Substitutions in a minibinder against NrdI

The target is NrdI from Bacilli, the assembly flavoprotein of class Ib ribonucleoside-diphosphate reductase. The site on it consists mostly of loops, with a few helix and strand residues.

Target sequence: MIAFASRTGNVRYIISKLGLPNIEISQGLVVNQPFLLFTYTDGLGQTPNIVEQFLLHNSQLCKGVIASGNSNFGQAVFCKPANTISEKYNIPIVRKIELRGFQSDYDAIIEFYNKVIGLVGV

Starting binder, 66 residues: GLSDRELNRMTFREYFRLRKEHPGLSDEEIEQRILAKLGKTPEEREEIESIMREIIAQVASYEALQ

Computed backbone of the complex, before any changes:
């Protein structure tokens, strides 16, 4: 499963292209299965508050993080939530994506998903 | 037309240029100027609109930290 947050629709667009099981993060969401996190880049590279709150209660099942952003804001900002989350929870960064990304990004996410989420079972 | 990466870069640069040189423009007025300058095809205009939504949202979040 992919748990995602989307503000402008870019993450939601990518989710629609992946064709994988998914859920949009809402306040108070609790998941009971392994998942990949897909977040956007906020402000100066901040992790979105809804994503931070979700991970407080769900990080134990998070197997990887995906982020999208706009690299014109600078490398220190671009997809920084992926680095922050990876460091805080000791989980791998799956992919950093420019805006809506490319097919190669989608293929990389699907490959990781099948290897990591598929191996965890049903 | 322009590649998505080039369109992103040009839109980003033009947004901040217009904010600096014409501080009285709204974000909507800036978007319309960028669309007129760069949006040659319907696909380019849709891409610019998507880029603008992200820039505006991220800048608003950035400015809230000031």
């Amino acid at each position: 499963m992919i748990a995602f947050a989307s503000r402008t629709g870019n993450v939601r667009y990518i989710i629609s292209k992946l064709g994988l099981p998914n859920i949009e993060i809402s306040q108070g969401l609790v998941v009971n299965q392994p998942f990949l996190l897909f977040t956007y880049t906020d402000g100066l590279g901040q992790t979105p508050n809804i994503v931070e709150q979700f991970l407080l209660h769900n990080s134990q099942l998070c197997k990887g993080v995906i982020a999208s952003g706009n690299s014109n804001f600078g490398q220190a900002v671009f997809c920084k939530p992926a680095n922050t989350i990876s460091e805080k929870y000791n989980i791998p960064i799956v992919r950093k994506i420019e805006l809506r990304g490319f097919q190669s990004d989608y293929d990389a996410i699907i490959e990781f998903y099948n290897k990591v989420i598929g191996l965890v079972g049903v | 037309g322009l590649s998505d990466r080039e369109l992103n870069r040009m839109t980003f640069r033009e947004y901040f240029r217009l904010r600096k040189e014409h501080p009285g423009l709204s974000d909507e007025e800036i978007e319309q100027r960028i669309l007129a300058k760069l949006g040659k095809t319907p696909e380019e205009r849709e891409e610019i609109e998507s880029i603008m939504r992200e820039i505006i949202a991220q800048v608003a979040s950035y400015e809230a930290l000031q």

At the start, binder helix 1 sets N8 against target N70, E98 and L99, and F12 against target N72 and F73. Binder helix 3 runs from target R7, T8, N10 and L99 to target F73 and the D42–L44 loop.

Every structure and outcome here reflects a computed view of the interface, not a laboratory measurement. Each candidate is built from and compared with the baseline, the best design so far.

1. Does the binder bind the target better with R9M and F12V? Prediction: No, far worse. In helix 1, R9 only grazes target N72, while F12 lies against target N72 and F73. The candidate has no reliable placement on the target, perhaps because valine is too short to replace the aromatic ring. The starting design remains the baseline.

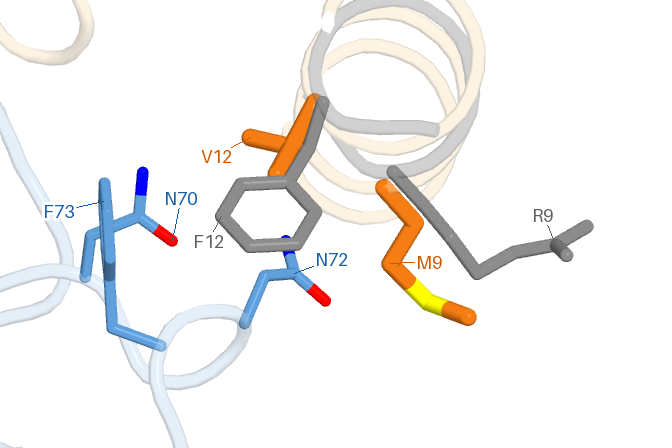
Binder F12V and R9M near target N70, N72 and F73, with old side chains gray, new ones orange and target residues blue. Dashes in these pictures mark polar contacts in a single prediction; the description keeps to bonds found in a majority of the models.

2. Can you tell whether N8D and E47R damage the interface? Prediction: Yes, binding likely suffers badly. Binder N8 hydrogen-bonds to target N70 and E98, whereas E47, in helix 3, has no lasting partner. No convincing complex forms, and the pair is dropped. Aspartate plausibly hurts by removing a hydrogen-bond donor and placing negative charge beside target E98.

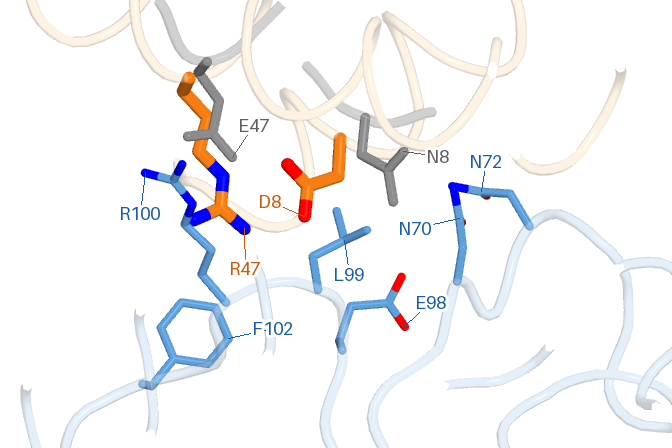
Binder N8D and E47R with target N70, E98, L99 and R100.

3. After E54Q and Y62L, does binding go down? Prediction: No, it goes up instead. In helix 3, E54 rests on target T8 and L99; Q54 keeps the L99 contact and hydrogen-bonds to target N70. Binder L62 covers target G43 and L44, as tyrosine does. A neutral amide, able to donate as well as accept hydrogen bonds, may suit this spot, though either substitution could be responsible. Both enter the baseline.

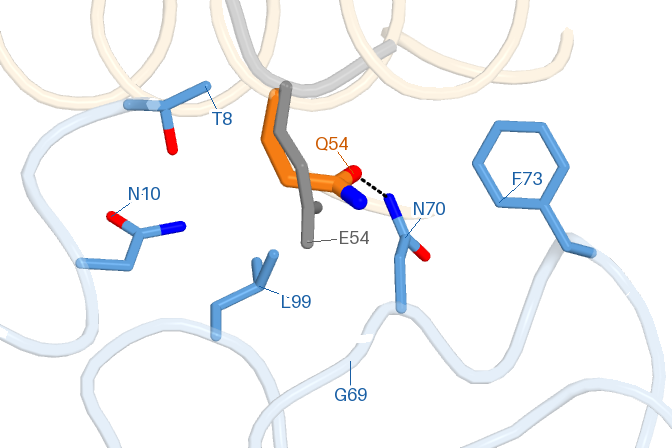
Binder E54Q among target T8, N10, N70 and L99.

4. Do F12Q and E47Q improve binding? Prediction: No, it is far worse. In this baseline, binder E47 forms a salt bridge with target R100. The substitutions remove both that charge and the ring beside target N72 and F73, and the binder's position becomes uncertain. Either loss could matter, and neither substitution is kept.

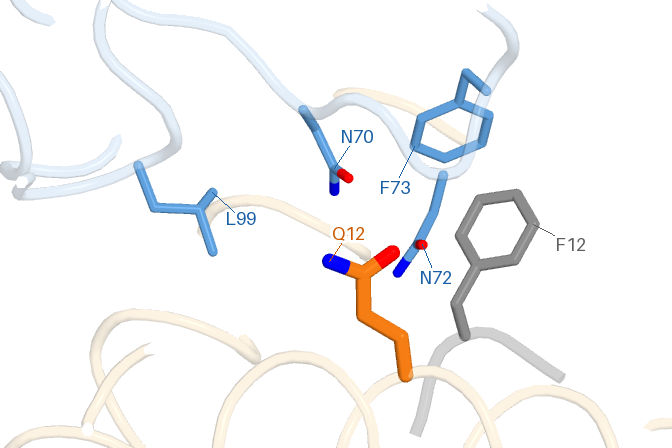
Binder F12Q beside target N70, N72, F73 and L99.

5. Would E46D and S50A harm the interface? Prediction: No, they likely benefit binding. In helix 3, the shorter D46 preserves the salt bridge that E46 makes with target R100. Binder A50 gives up serine's hydrogen bond to target N10 but still touches R100, and binder I55 gains contact with target F73. Alanine's preference for helices may help, or the helix may settle differently. Both join the baseline.

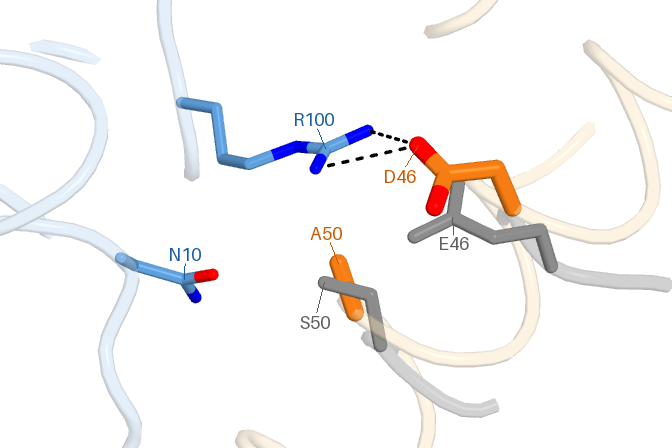
Binder S50A and E46D with target N10 and R100.

6. Does binding fall after I51H and Q54E? Prediction: Yes, it falls sharply. In helix 3, H51 retains isoleucine's contact with target L99 and hydrogen-bonds to target N70. Binder E54 leaves N70 for a salt bridge with target R7 and hydrogen bonds to target T8 and N10. Meanwhile, binder N8 loses its hydrogen bonds to target N70, N72 and E98, which may outweigh those gains. The baseline stands.

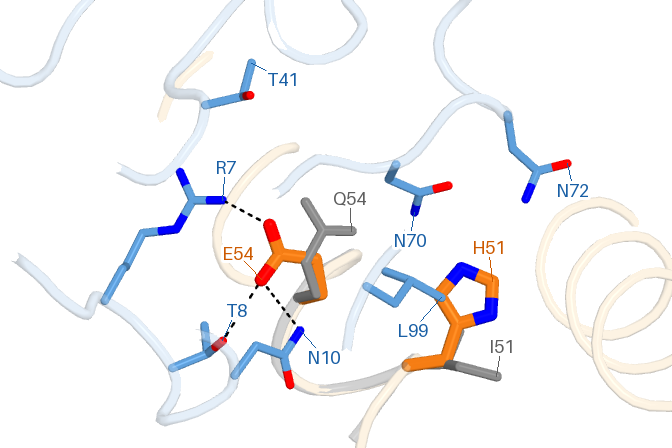
Binder Q54E and I51H among target R7, T8, N10, N70 and L99.

7. Is binding better with Q54D and A57D? Prediction: No, much worse. In the baseline, Q54 bonds to target N70 and the small A57 sits against target R7. An acid near that arginine looks attractive, yet no dependable bound arrangement emerges. Aspartate may be too short at binder position 54, and two nearby aspartates could destabilize helix 3. Both are discarded.

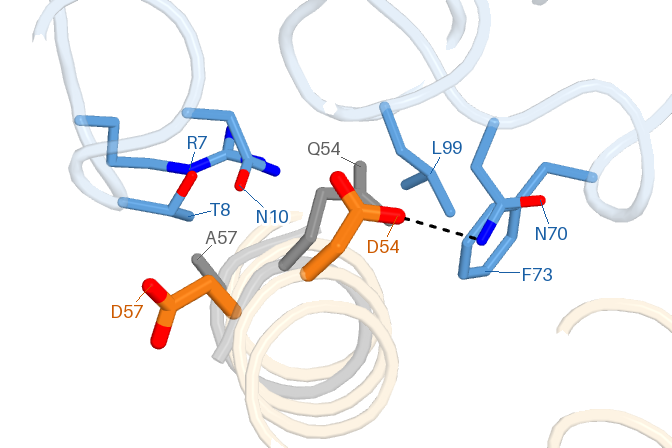
Binder Q54D and A57D near target R7, N70 and L99.

8. Can you tell whether R5Y and Q54E damage the interface? Prediction: Yes, binding likely suffers. In helix 1, R5 has no consistent partner, while Y5 reaches target E98 and F102. However, binder E54 again trades target N70 for R7, T8 and N10, and binder I55 loses target F73. These losses may cost more than the new contacts supply. The baseline is unchanged.

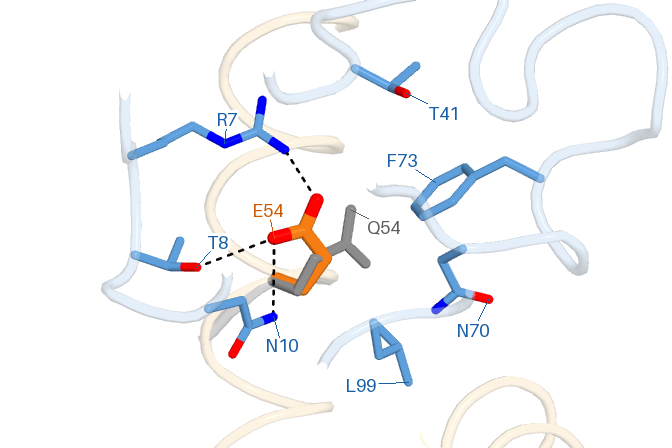
Binder Q54E with target R7, T8, N10, N70 and F73.

9. After I55L and L62Y, does binding go down? Prediction: Yes, it goes down. Both isoleucine and leucine at binder position 55 touch target F73. Baseline L62 now meets F73 as well as target G43 and L44, but Y62 reaches only the latter two. Binder Q54 also stops packing against target N70, suggesting a looser fit for helix 3. Neither substitution carries forward.

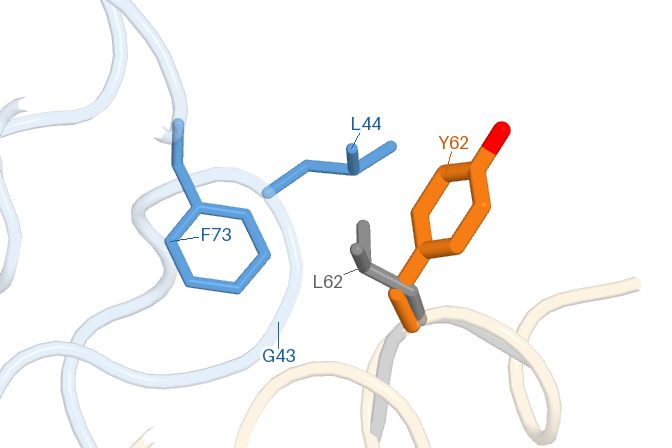
Binder L62Y beside target G43, L44 and F73.

10. Does the binder hold the target better with I51H and L62Y? Prediction: No, far worse. Binder H51 stays on target L99 and bonds to target N70, while Y62 loses target F73. As in candidate 6, binder N8 loses its bonds to target N70, N72 and E98. Histidine is the shared substitution, so it may disturb that network by competing for N70. The baseline stays.

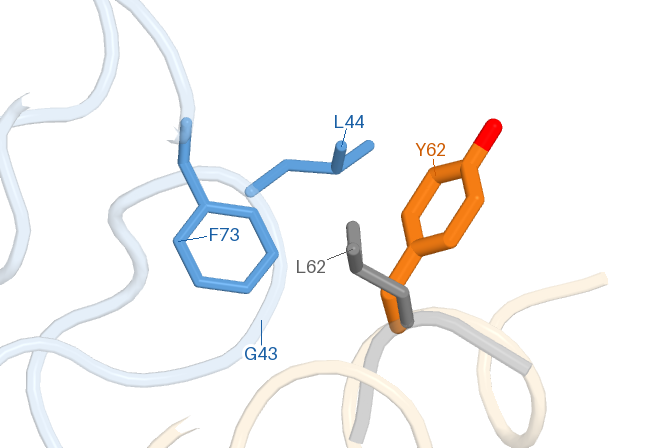
Binder L62Y with target F73 and loop residues G43 and L44.

11. Would F12E and Q54E harm the interface? Prediction: Yes, binding likely suffers severely. Acids replace the ring on target N72 and F73 and the amide bonded to target N70. The candidate cannot be placed with confidence and is set aside. The same happens with valine or glutamine at binder position 12, which suggests the ring matters, although it is never changed alone.

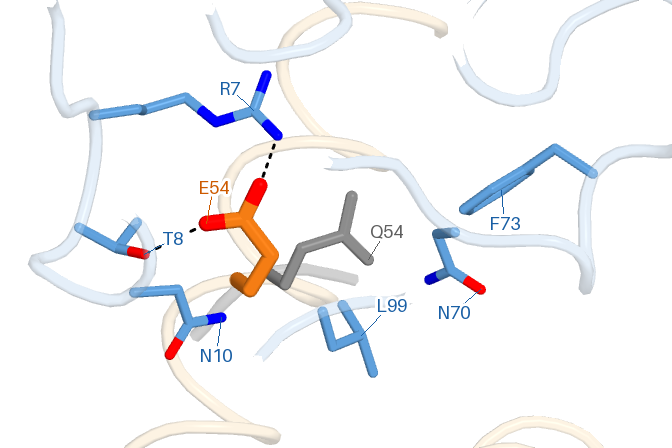
Binder Q54E near target R7, T8, N70 and L99.

12. Does binding drop with R5Y and L62Y? Prediction: Yes, it drops. Binder Y5 again adds contacts with target E98 and F102, but binder positions 55 and 62 both lose target F73. Reduced packing around that hydrophobic ring is a plausible cause. The baseline is retained.

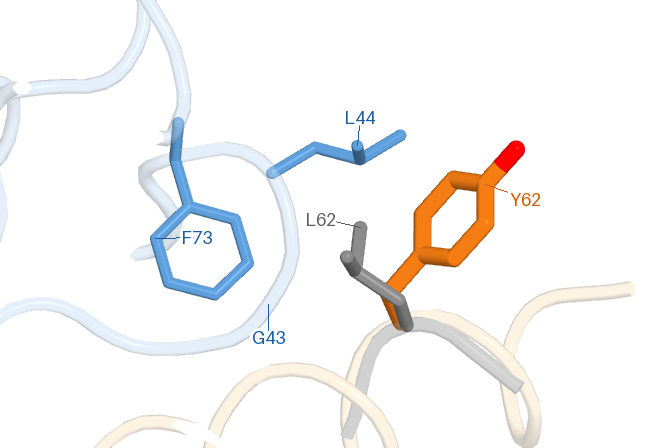
Binder L62Y and target G43, L44 and F73.

13. Is binding better with D4M and R5Y? Prediction: Yes, better. In helix 1, D4 touches only target F102, whereas M4 spreads across target E98, L99 and F102. Binder Y5 adds its contacts with E98 and F102. Flexible, nonpolar methionine probably suits this patch and removes a negative charge near target E98. R5Y also appears in two poorer candidates, so its own contribution is unclear. Both enter the baseline.

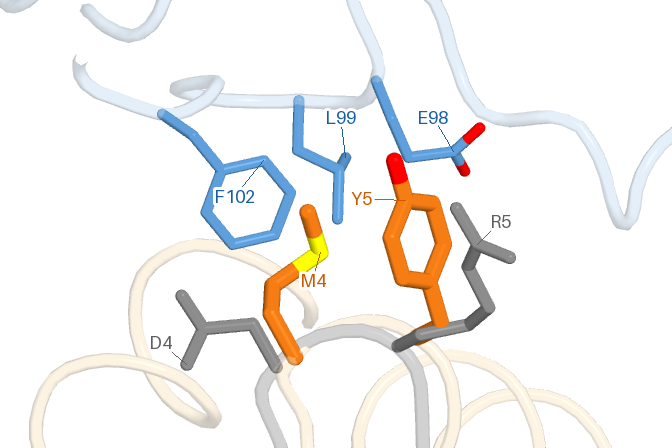
Binder D4M and R5Y with target E98, L99 and F102.

14. Can you tell whether Q58I and S61K damage the interface? Prediction: Yes, binding likely suffers greatly. In helix 3, Q58 and S61 both hydrogen-bond to the backbone of target G43, and S61 also bonds to target D42. Isoleucine's side chain cannot make such bonds, and lysine may be too long despite the nearby acid. The candidate finds no trustworthy binding position and is dropped.

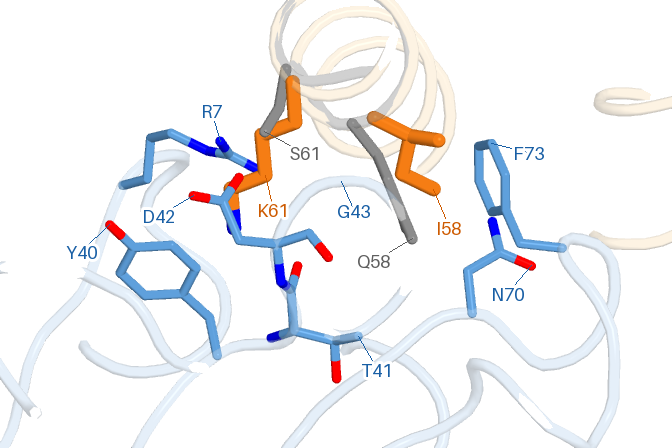
Binder Q58I and S61K overlaid on the baseline pose, near target D42, G43 and F73.

15. After R9I and Q54V, does binding go down? Prediction: Yes, a long way. Binder R9 merely brushes target N72, but Q54 bonds to target N70 and rests on target L99. The bound arrangement becomes uncertain, possibly because valine lacks the amide and fits helices less well. An effect of losing R9 cannot be excluded. The baseline holds.

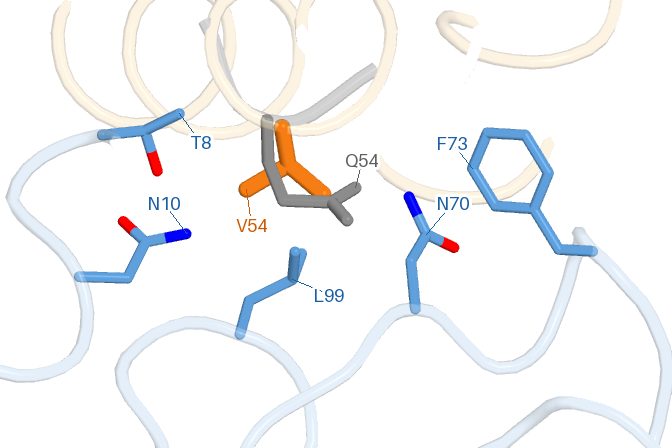
Binder Q54V overlaid on the baseline pose, near target N70, F73 and L99.

16. Do N8Y and L62F improve binding? Prediction: No, it is far worse. Binder N8 bonds to target N70 and E98, and L62 fits against target G43, L44 and F73. With larger rings at both positions, no reliable complex emerges. Tyrosine may crowd the small polar site, though phenylalanine could also contribute. Neither is kept.

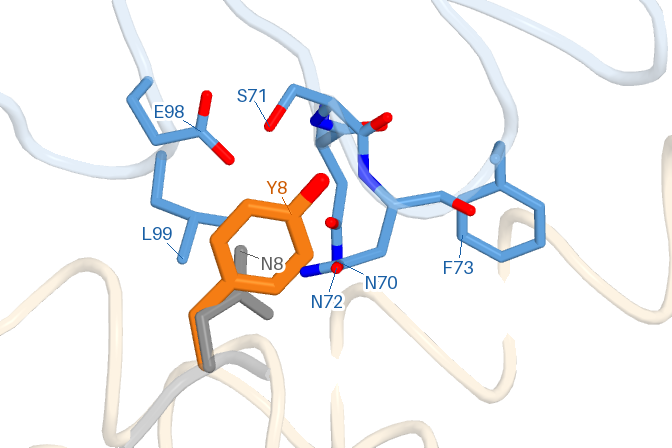
Binder N8Y overlaid on the baseline pose, among target N70, N72, E98 and L99.

The best design overall is candidate 13, which carries D4M, R5Y, E46D, S50A, E54Q and Y62L. Its interface is modelled with confidence, and it is predicted to bind far better than the starting design.

Final sequence: GLSMYELNRMTFREYFRLRKEHPGLSDEEIEQRILAKLGKTPEERDEIEAIMRQIIAQVASLEALQ

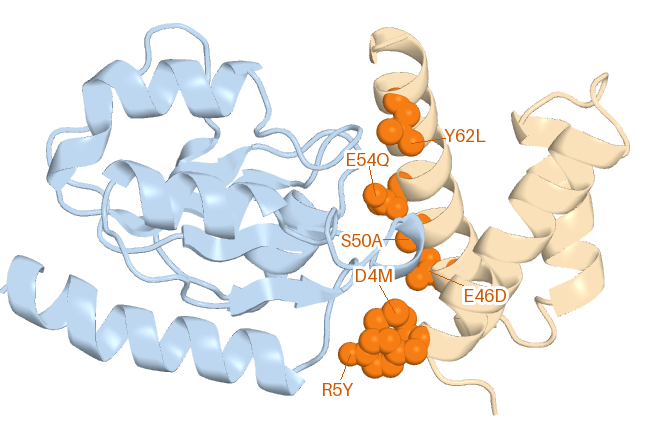
The final complex, with the target pale blue, the binder pale orange and side chains that differ from the start as orange spheres.

What does this target want from a binder? The substitutions come in pairs, so preferences at single positions are inferences. The predictions favor neutral amides around target N70, supplied by binder N8 and Q54, and hydrogen bonds to the target's D42–G43 loop from binder Q58 and S61.

Around these polar contacts they favor largely nonpolar packing: binder M4 with Y5 at target E98, L99 and F102, binder I51 on target L99, and binder F12, I55 and L62 around target F73. Near target R100, the favored design has acids at binder positions 46 and 47 and a small alanine at 50.

In the binder, the predictions argue against losing the ring at 12, an acid or bulky ring at 8, histidine at 51, acids or valine at 54, and aromatic residues at 62. Added hydrogen bonds or salt bridges do not appear to repay disrupting the existing contacts with target N70 and F73.